User: The target is heme-degrading monooxygenase HmoB.
Target sequence: MLSQISFTFGSMPVLLEIIKKHPDRDFRLLQATGDNSKLALFDLSGKPTIFNSPITLETLYSVGNDKFKGILHFESFELGTEDKNLLRKQAKIALDSADHSKMTTGYMFSRPDQTNATILITTWTNAVAIDDWTSSTDFAPLAGYMDHSPRSVYYYEDYRPAE
Starting minibinder sequence: SRFEEVLRELIAAAESASSLPEAKAAVNKIAREKSEEAQKEPHSDDKDRYDALLRNVFHAVRVGKSKQAIIDALQEQLRKYQ

Computed backbone of the complex, before any changes:
Amino acid sequence: MLSQISFTFGSMPVLLEIIKKHPDRDFRLLQATGDNSKLALFDLSGKPTIFNSPITLETLYSVGNDKFKGILHFESFELGTEDKNLLRKQAKIALDSADHSKMTTGYMFSRPDQTNATILITTWTNAVAIDDWTSSTDFAPLAGYMDHSPRSVYYYEDYRPAE
Amino acid sequence: SRFEEVLRELIAAAESASSLPEAKAAVNKIAREKSEEAQKEPHSDDKDRYDALLRNVFHAVRVGKSKQAIIDALQEQLRKYQ
Repeated sequence: MLSQISFTFGSMPVLLEIIKKHPDRDFRLLQATGDNSKLALFDLSGKPTIFNSPITLETLYSVGNDKFKGILHFESFELGTEDKNLLRKQAKIALDSADHSKMTTGYMFSRPDQTNATILITTWTNAVAIDDWTSSTDFAPLAGYMDHSPRSVYYYEDYRPAE
Repeated sequence: SRFEEVLRELIAAAESASSLPEAKAAVNKIAREKSEEAQKEPHSDDKDRYDALLRNVFHAVRVGKSKQAIIDALQEQLRKYQ
């Protein structure tokens, strides 16, 4: 289990230069599905970040392996404390209930710089498996937290390995 | 475009359903079939945008609280391609 990961956004030339300069790091270069201009670089090395503008995630719970390979499904929930705690309990159930032959990596994180945030990152062998999981009974309680209000923000994005 | 065609098919399926659960099931069935077909296509910018559309469809079904809410969300997506 990784205790912490970091990522950053950038242009392809900038991110490729970072990879080239740090051959000892375990990177994942990802491209948002449907938006070729949105690129993310994840550092899985367990070392202090070398990014200029990192987003750092601290692990709360994990299932599966630590490889973060395949199609990456990203979920971010910004909730008040009571809803945050309830969401985290339900997210553990959703992660545990997944078909782990298809969800190869599954992580729940906090953000130290944004204490109301909970991040789910899951990686999958195929996109249909994501849809099956997010349509499942054990995932259904999370749907109540997937709307925008004055007190909450929800965001999701799928990424694939960059080409 | 296939974007408009699939959205019109999904809207029609939701409109033909008699309840929210039936609308969710009908839309999910078509969207899942389209996603399985798309997985067989070689990568392209068009396929990538199509995958994103299908992801948005599954989200709309998942969070939809009424048949009409699902239809409205799909029509919102359709306007982007007209």

Expert: All structures and outcomes discussed here are computed by a structural model, so they are plausible but experimentally untested.

User: What does F58R do in the binder's third helix?

Expert: It is predicted to be severely damaging. F58 rests against the target's D131, and with arginine the model cannot place the binder reliably. Although arginine could pair with aspartate, the ring's shape may matter more here.

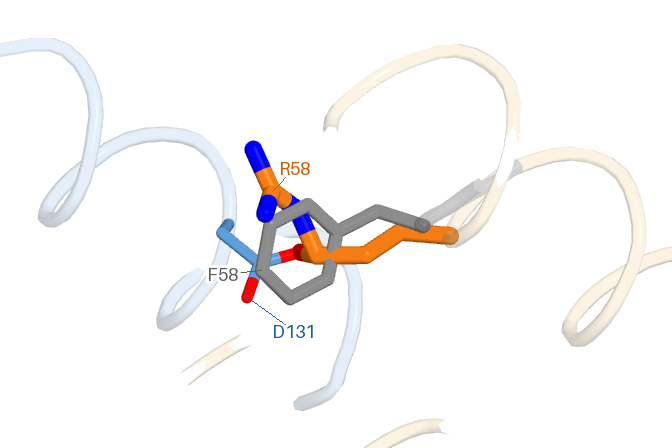
F58R beside the target's D131, with the old side chain gray, the new one orange and target residues blue. Each close-up shows one of several predicted models, with close polar atoms joined by dashes; only those that persist from model to model count as bonds in the text.

User: And N56D, on the same helix?

Expert: This variant scores above the start and becomes the parent sequence. Both asparagine and aspartate hydrogen-bond to the target's Y156. The charged carboxylate may simply be a better acceptor for the tyrosine hydroxyl.

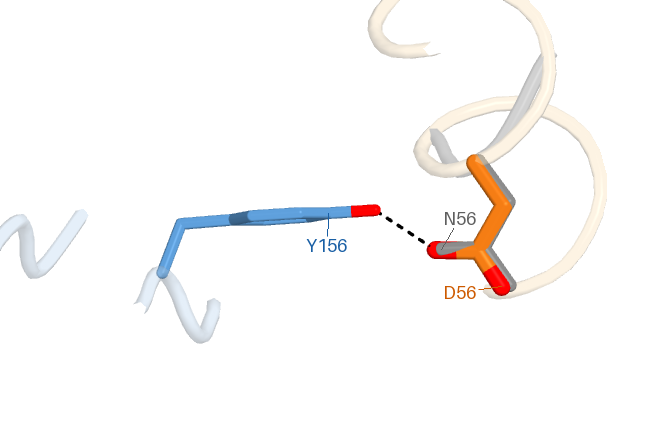
N56D with the target's Y156.

User: What about D48T, D56Y and F58K together?

Expert: The variant is far inferior by the score, with no dependable docking. In the parent sequence, D48 touches the target's T33, hydrogen-bonds to its G34 backbone and pairs with its R160. That charge goes, along with the aspartate facing Y156 and the ring against D131, so no single mutation can be blamed.

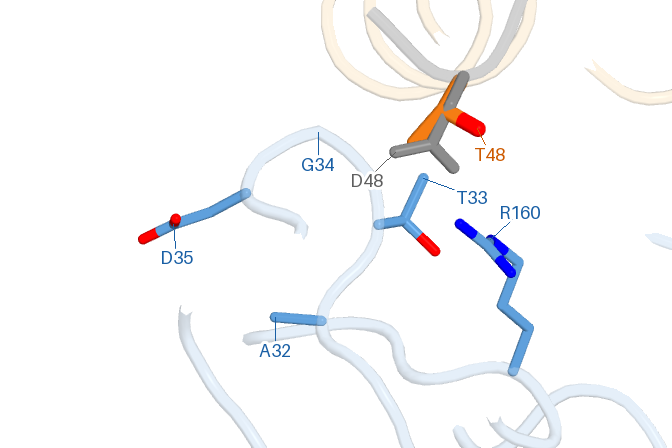
D48T, overlaid on the parent's pose, near target T33, G34 and R160.

User: How does R55H fare in helix 3?

Expert: It is expected to be a much weaker binder. R55 lies along the target's I130, Y156 and D158 and forms salt bridges with D131 and D158. Histidine, shorter and mostly neutral, probably cannot do the same, and the binder's placement becomes uncertain.

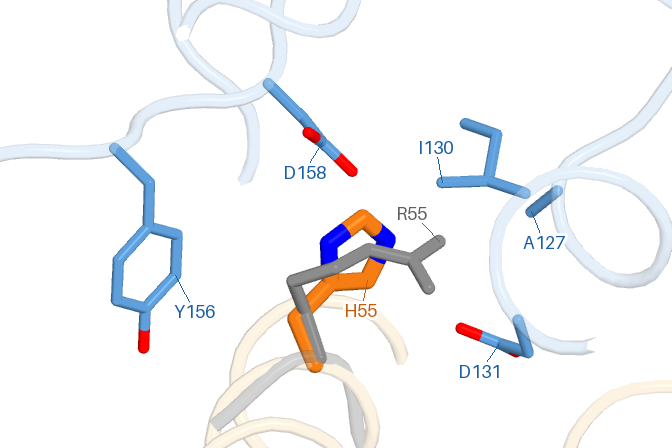
R55H, overlaid on the parent's pose, among target I130, D131, Y156 and D158.

User: Suppose R32F and E36R in helix 2 are combined with A52R in helix 3.

Expert: That scores far below the parent sequence, and no convincing complex emerges. R32 and E36 normally touch the target's V128, with R32 also pairing with D132, while A52 sits against T33. The lost salt bridge or crowding at T33 could be responsible.

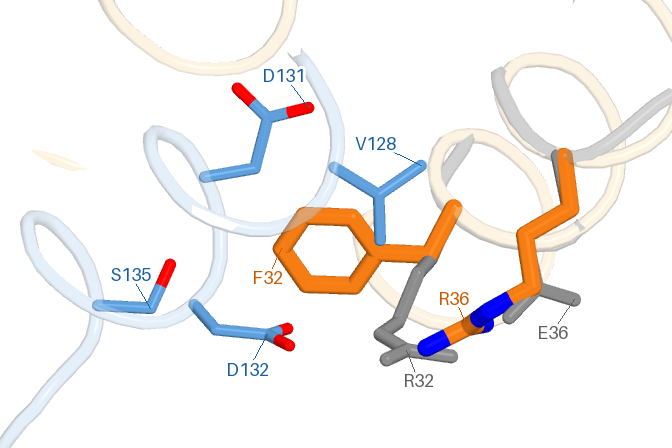
R32F and E36R, overlaid on the parent's pose, near target V128, D131 and D132.

User: What happens with N28W, E36D and the loop mutation H43A?

Expert: The combination is predicted to be highly damaging. In the parent sequence, N28 grazes the target's S135, E36 meets V128 and H43 leans on R160. The variant has no trustworthy pose to show whether the bulky tryptophan or the shortened side chains are at fault.

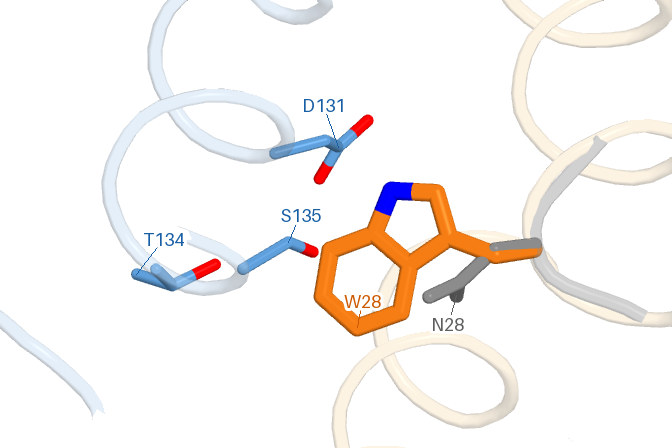
N28W, overlaid on the parent's pose, near target D131, T134 and S135.

User: And R55D, H59F and R62L, all along helix 3?

Expert: A far weaker binder is expected, and its position is unresolved. The mutations reverse the charge facing the target's D131 and D158, change the ring lying on Y154 and Y156, and remove R62's hydrogen bond to T134. Charge repulsion is a plausible cause, though this variant does not isolate it.

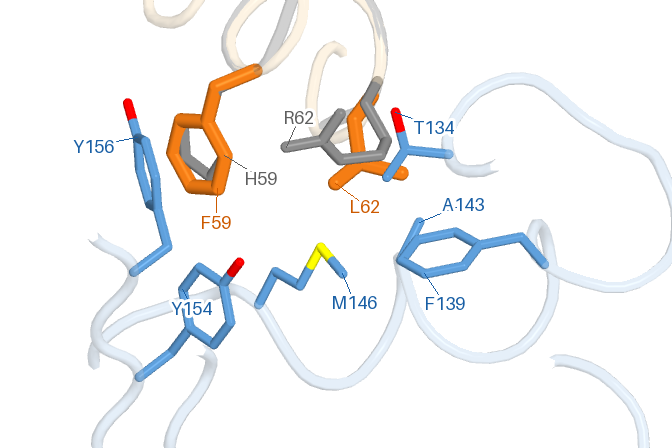
R62L and H59F, overlaid on the parent's pose, near target T134, F139, M146, Y154 and Y156.

User: What does D48R do alone?

Expert: By the score it is greatly inferior. The aspartate's salt bridge to the target's R160 and hydrogen bond to the G34 backbone give way to an unreliable docking. A long, positive side chain probably repels R160 and fits poorly beside T33.

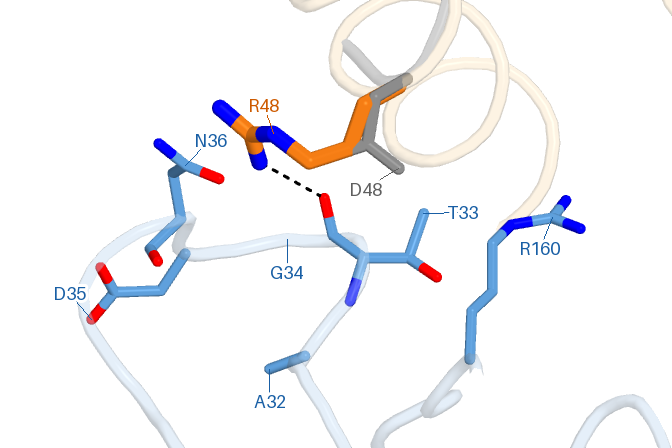
D48R near target T33, G34 and R160.

User: How about S35N in helix 2, with R55M and R62Q?

Expert: This variant falls well below the parent sequence in score, without a credible pose. S35 only brushes the target's V128 and D131, whereas R55 supplies salt bridges and R62 contacts T134, F139 and M146. Methionine keeps much of R55's length but not its charge, which may contribute.

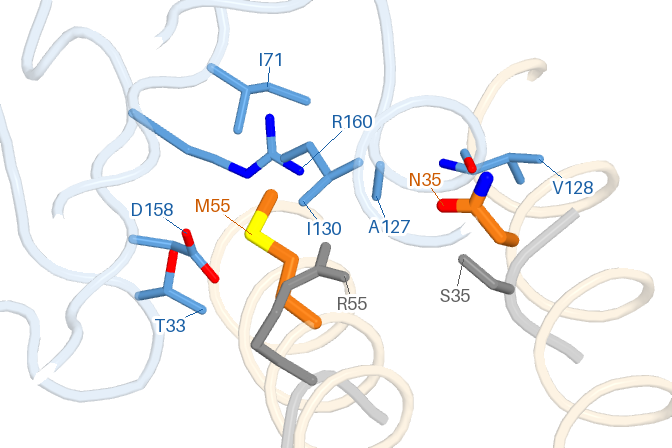
R55M and S35N near target A127, V128, I130 and D158.

User: Is there any effect from E36Y by itself?

Expert: It is predicted to be very damaging, leaving the arrangement of the complex in doubt. E36's only contact is with the target's V128, which tyrosine might seem to suit, so the contacts do not explain this result.

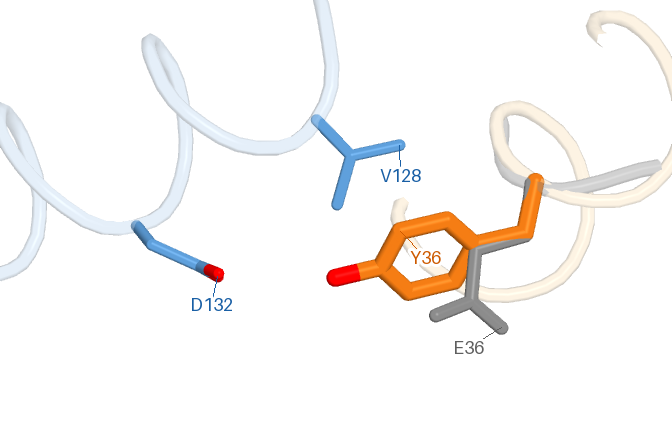
E36Y, overlaid on the parent's pose, near target V128 and D132.

User: And R62M, toward the end of helix 3?

Expert: It is predicted to be tolerated, scoring about level with the parent sequence, and is not carried forward. Methionine gives up the hydrogen bond to the target's T134, keeps contact with F139 and M146, and reaches A143. Added hydrophobic contact may offset the lost bond.

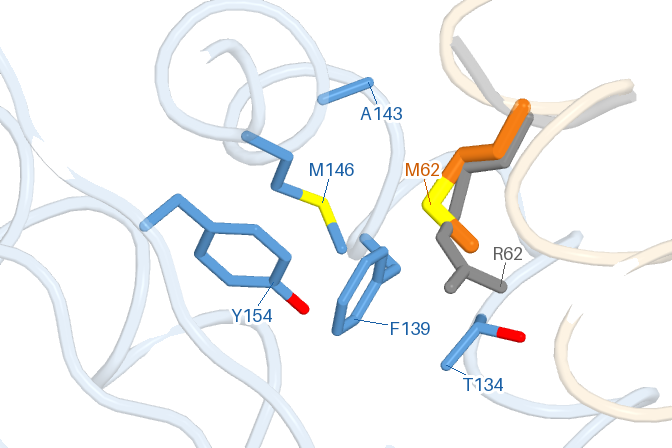
R62M among target T134, F139, A143 and M146.

User: What comes of N28H in helix 2?

Expert: The variant is expected to be a stronger binder and becomes the parent sequence. Where asparagine hardly reaches the target's S135, histidine hydrogen-bonds to it, which probably accounts for the gain.

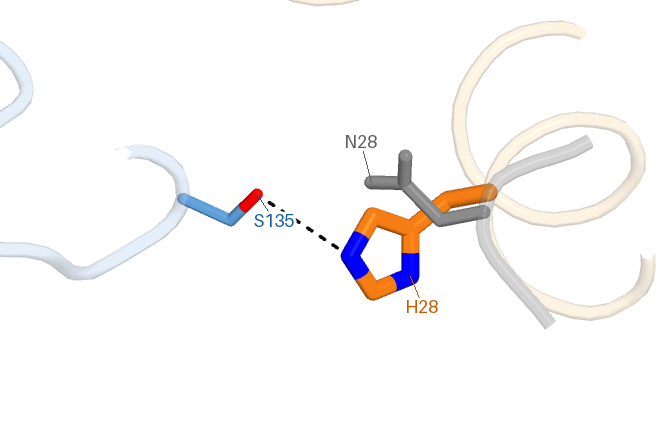
N28H with the target's S135.

User: What about S35L, H43R and D45P together?

Expert: The set is predicted to be advantageous, and all three enter the parent sequence. L35 nestles against the target's A127 and V128, a hydrophobic patch suited to leucine. R43 trades histidine's contact with R160 for hydrogen bonds to Q31 and the P161 backbone and a salt bridge with E163. P45 loses aspartate's hydrogen bond to N36 and only skims it.

Elsewhere, the binder's H28 and R32 now engage the target's D131, while R32 and E36 leave V128 and R55 leaves I130. No one mutation can be given the credit.

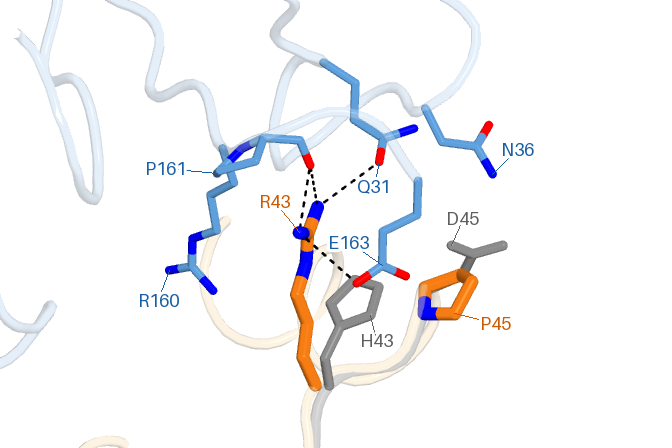
H43R and D45P near target Q31, N36, R160, P161 and E163.

User: How do R32L, R43H and D48S compare?

Expert: Together they score far below the parent sequence, and the model finds no firm placement. They remove salt bridges from R32 to the target's D131 and D132, from R43 to E163, and from D48 to R160. Histidine at 43 works in earlier designs, so the other mutations are likelier causes.

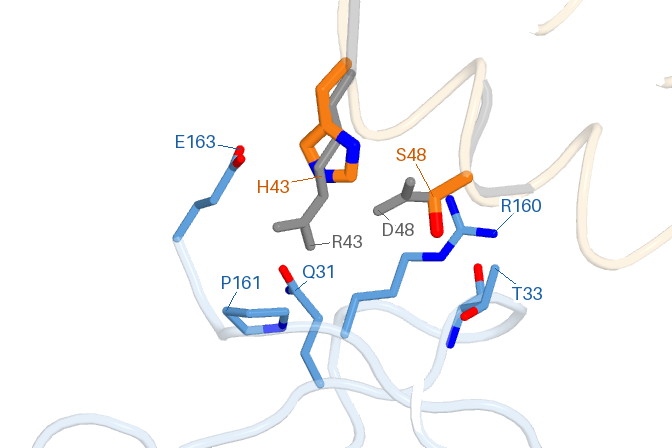
R43H and D48S, overlaid on the parent's pose, near target Q31, T33, R160 and E163.

User: And R32G with D51E in helix 3 and K65W in the following loop?

Expert: This variant is markedly inferior by the score, with an uncertain binding mode. Glycine cannot pair with the target's D131 and D132 and may loosen helix 2. Tryptophan forfeits K65's salt bridge to D147, while glutamate lengthens the acid facing R160. Their separate effects are unknown.

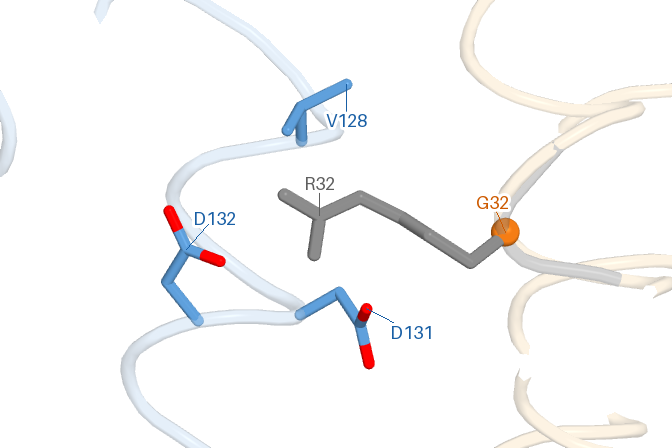
R32G, overlaid on the parent's pose, near target V128, D131 and D132.

User: What does R55D do on its own?

Expert: The expectation is a much weaker binder, with no well-defined pose. In this parent sequence, R55 lies against the target's Y156 and D158 and pairs with E157. Aspartate puts a short, negative side chain on that acidic strand. Like the histidine and methionine variants, this suggests a need for both reach and positive charge.

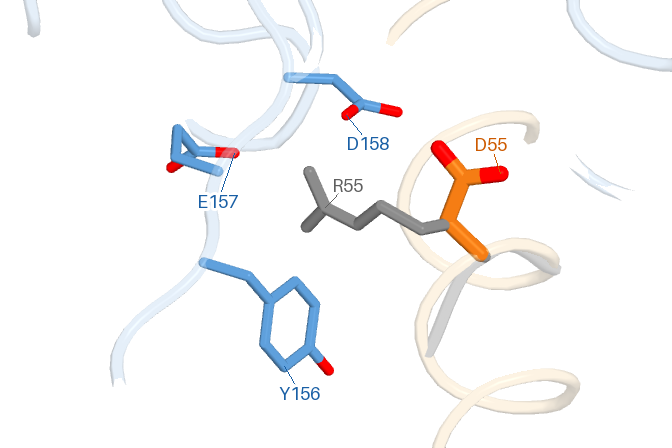
R55D, overlaid on the parent's pose, near target Y156, E157 and D158.

User: Which design is best overall, and what does this target want?

Expert: The best carries N28H, S35L, H43R, D45P and N56D. It scores far above the start, and its interface is predicted with confidence.
Final sequence: SRFEEVLRELIAAAESASSLPEAKAAVHKIAREKLEEAQKEPRSPDKDRYDALLRDVFHAVRVGKSKQAIIDALQEQLRKYQ

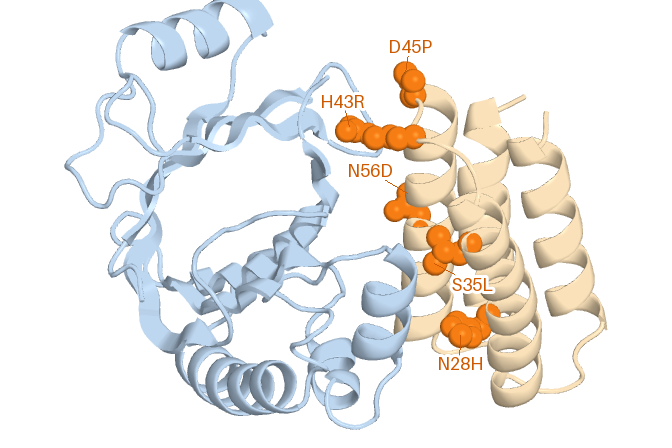
The final complex, with the target pale blue, the binder pale orange and side chains that differ from the start as orange spheres.

The predictions favor matched charges along binder helix 3: arginine at 55 for the target's acidic strand, aspartate at 48 for R160, and aspartate at 56 to hydrogen-bond with Y156. They also favor phenylalanine at 58 against D131. Position 62 accepts arginine or methionine, both long enough to reach the target's F139.

On binder helix 2, they favor histidine at 28, which can hydrogen-bond to the target's S135 or D131. Leucine at 35, arginine at 43 and proline at 45 are supported as a group. The binder's R32, D51, A52, H59 and K65 also hold the modelled interface, but are changed only in combinations, and V63, against the target's M146, is never varied.

The predictions argue against reversing the charge at 48 or 55, shortening or neutralizing R55, and placing arginine at 58 or tyrosine at 36.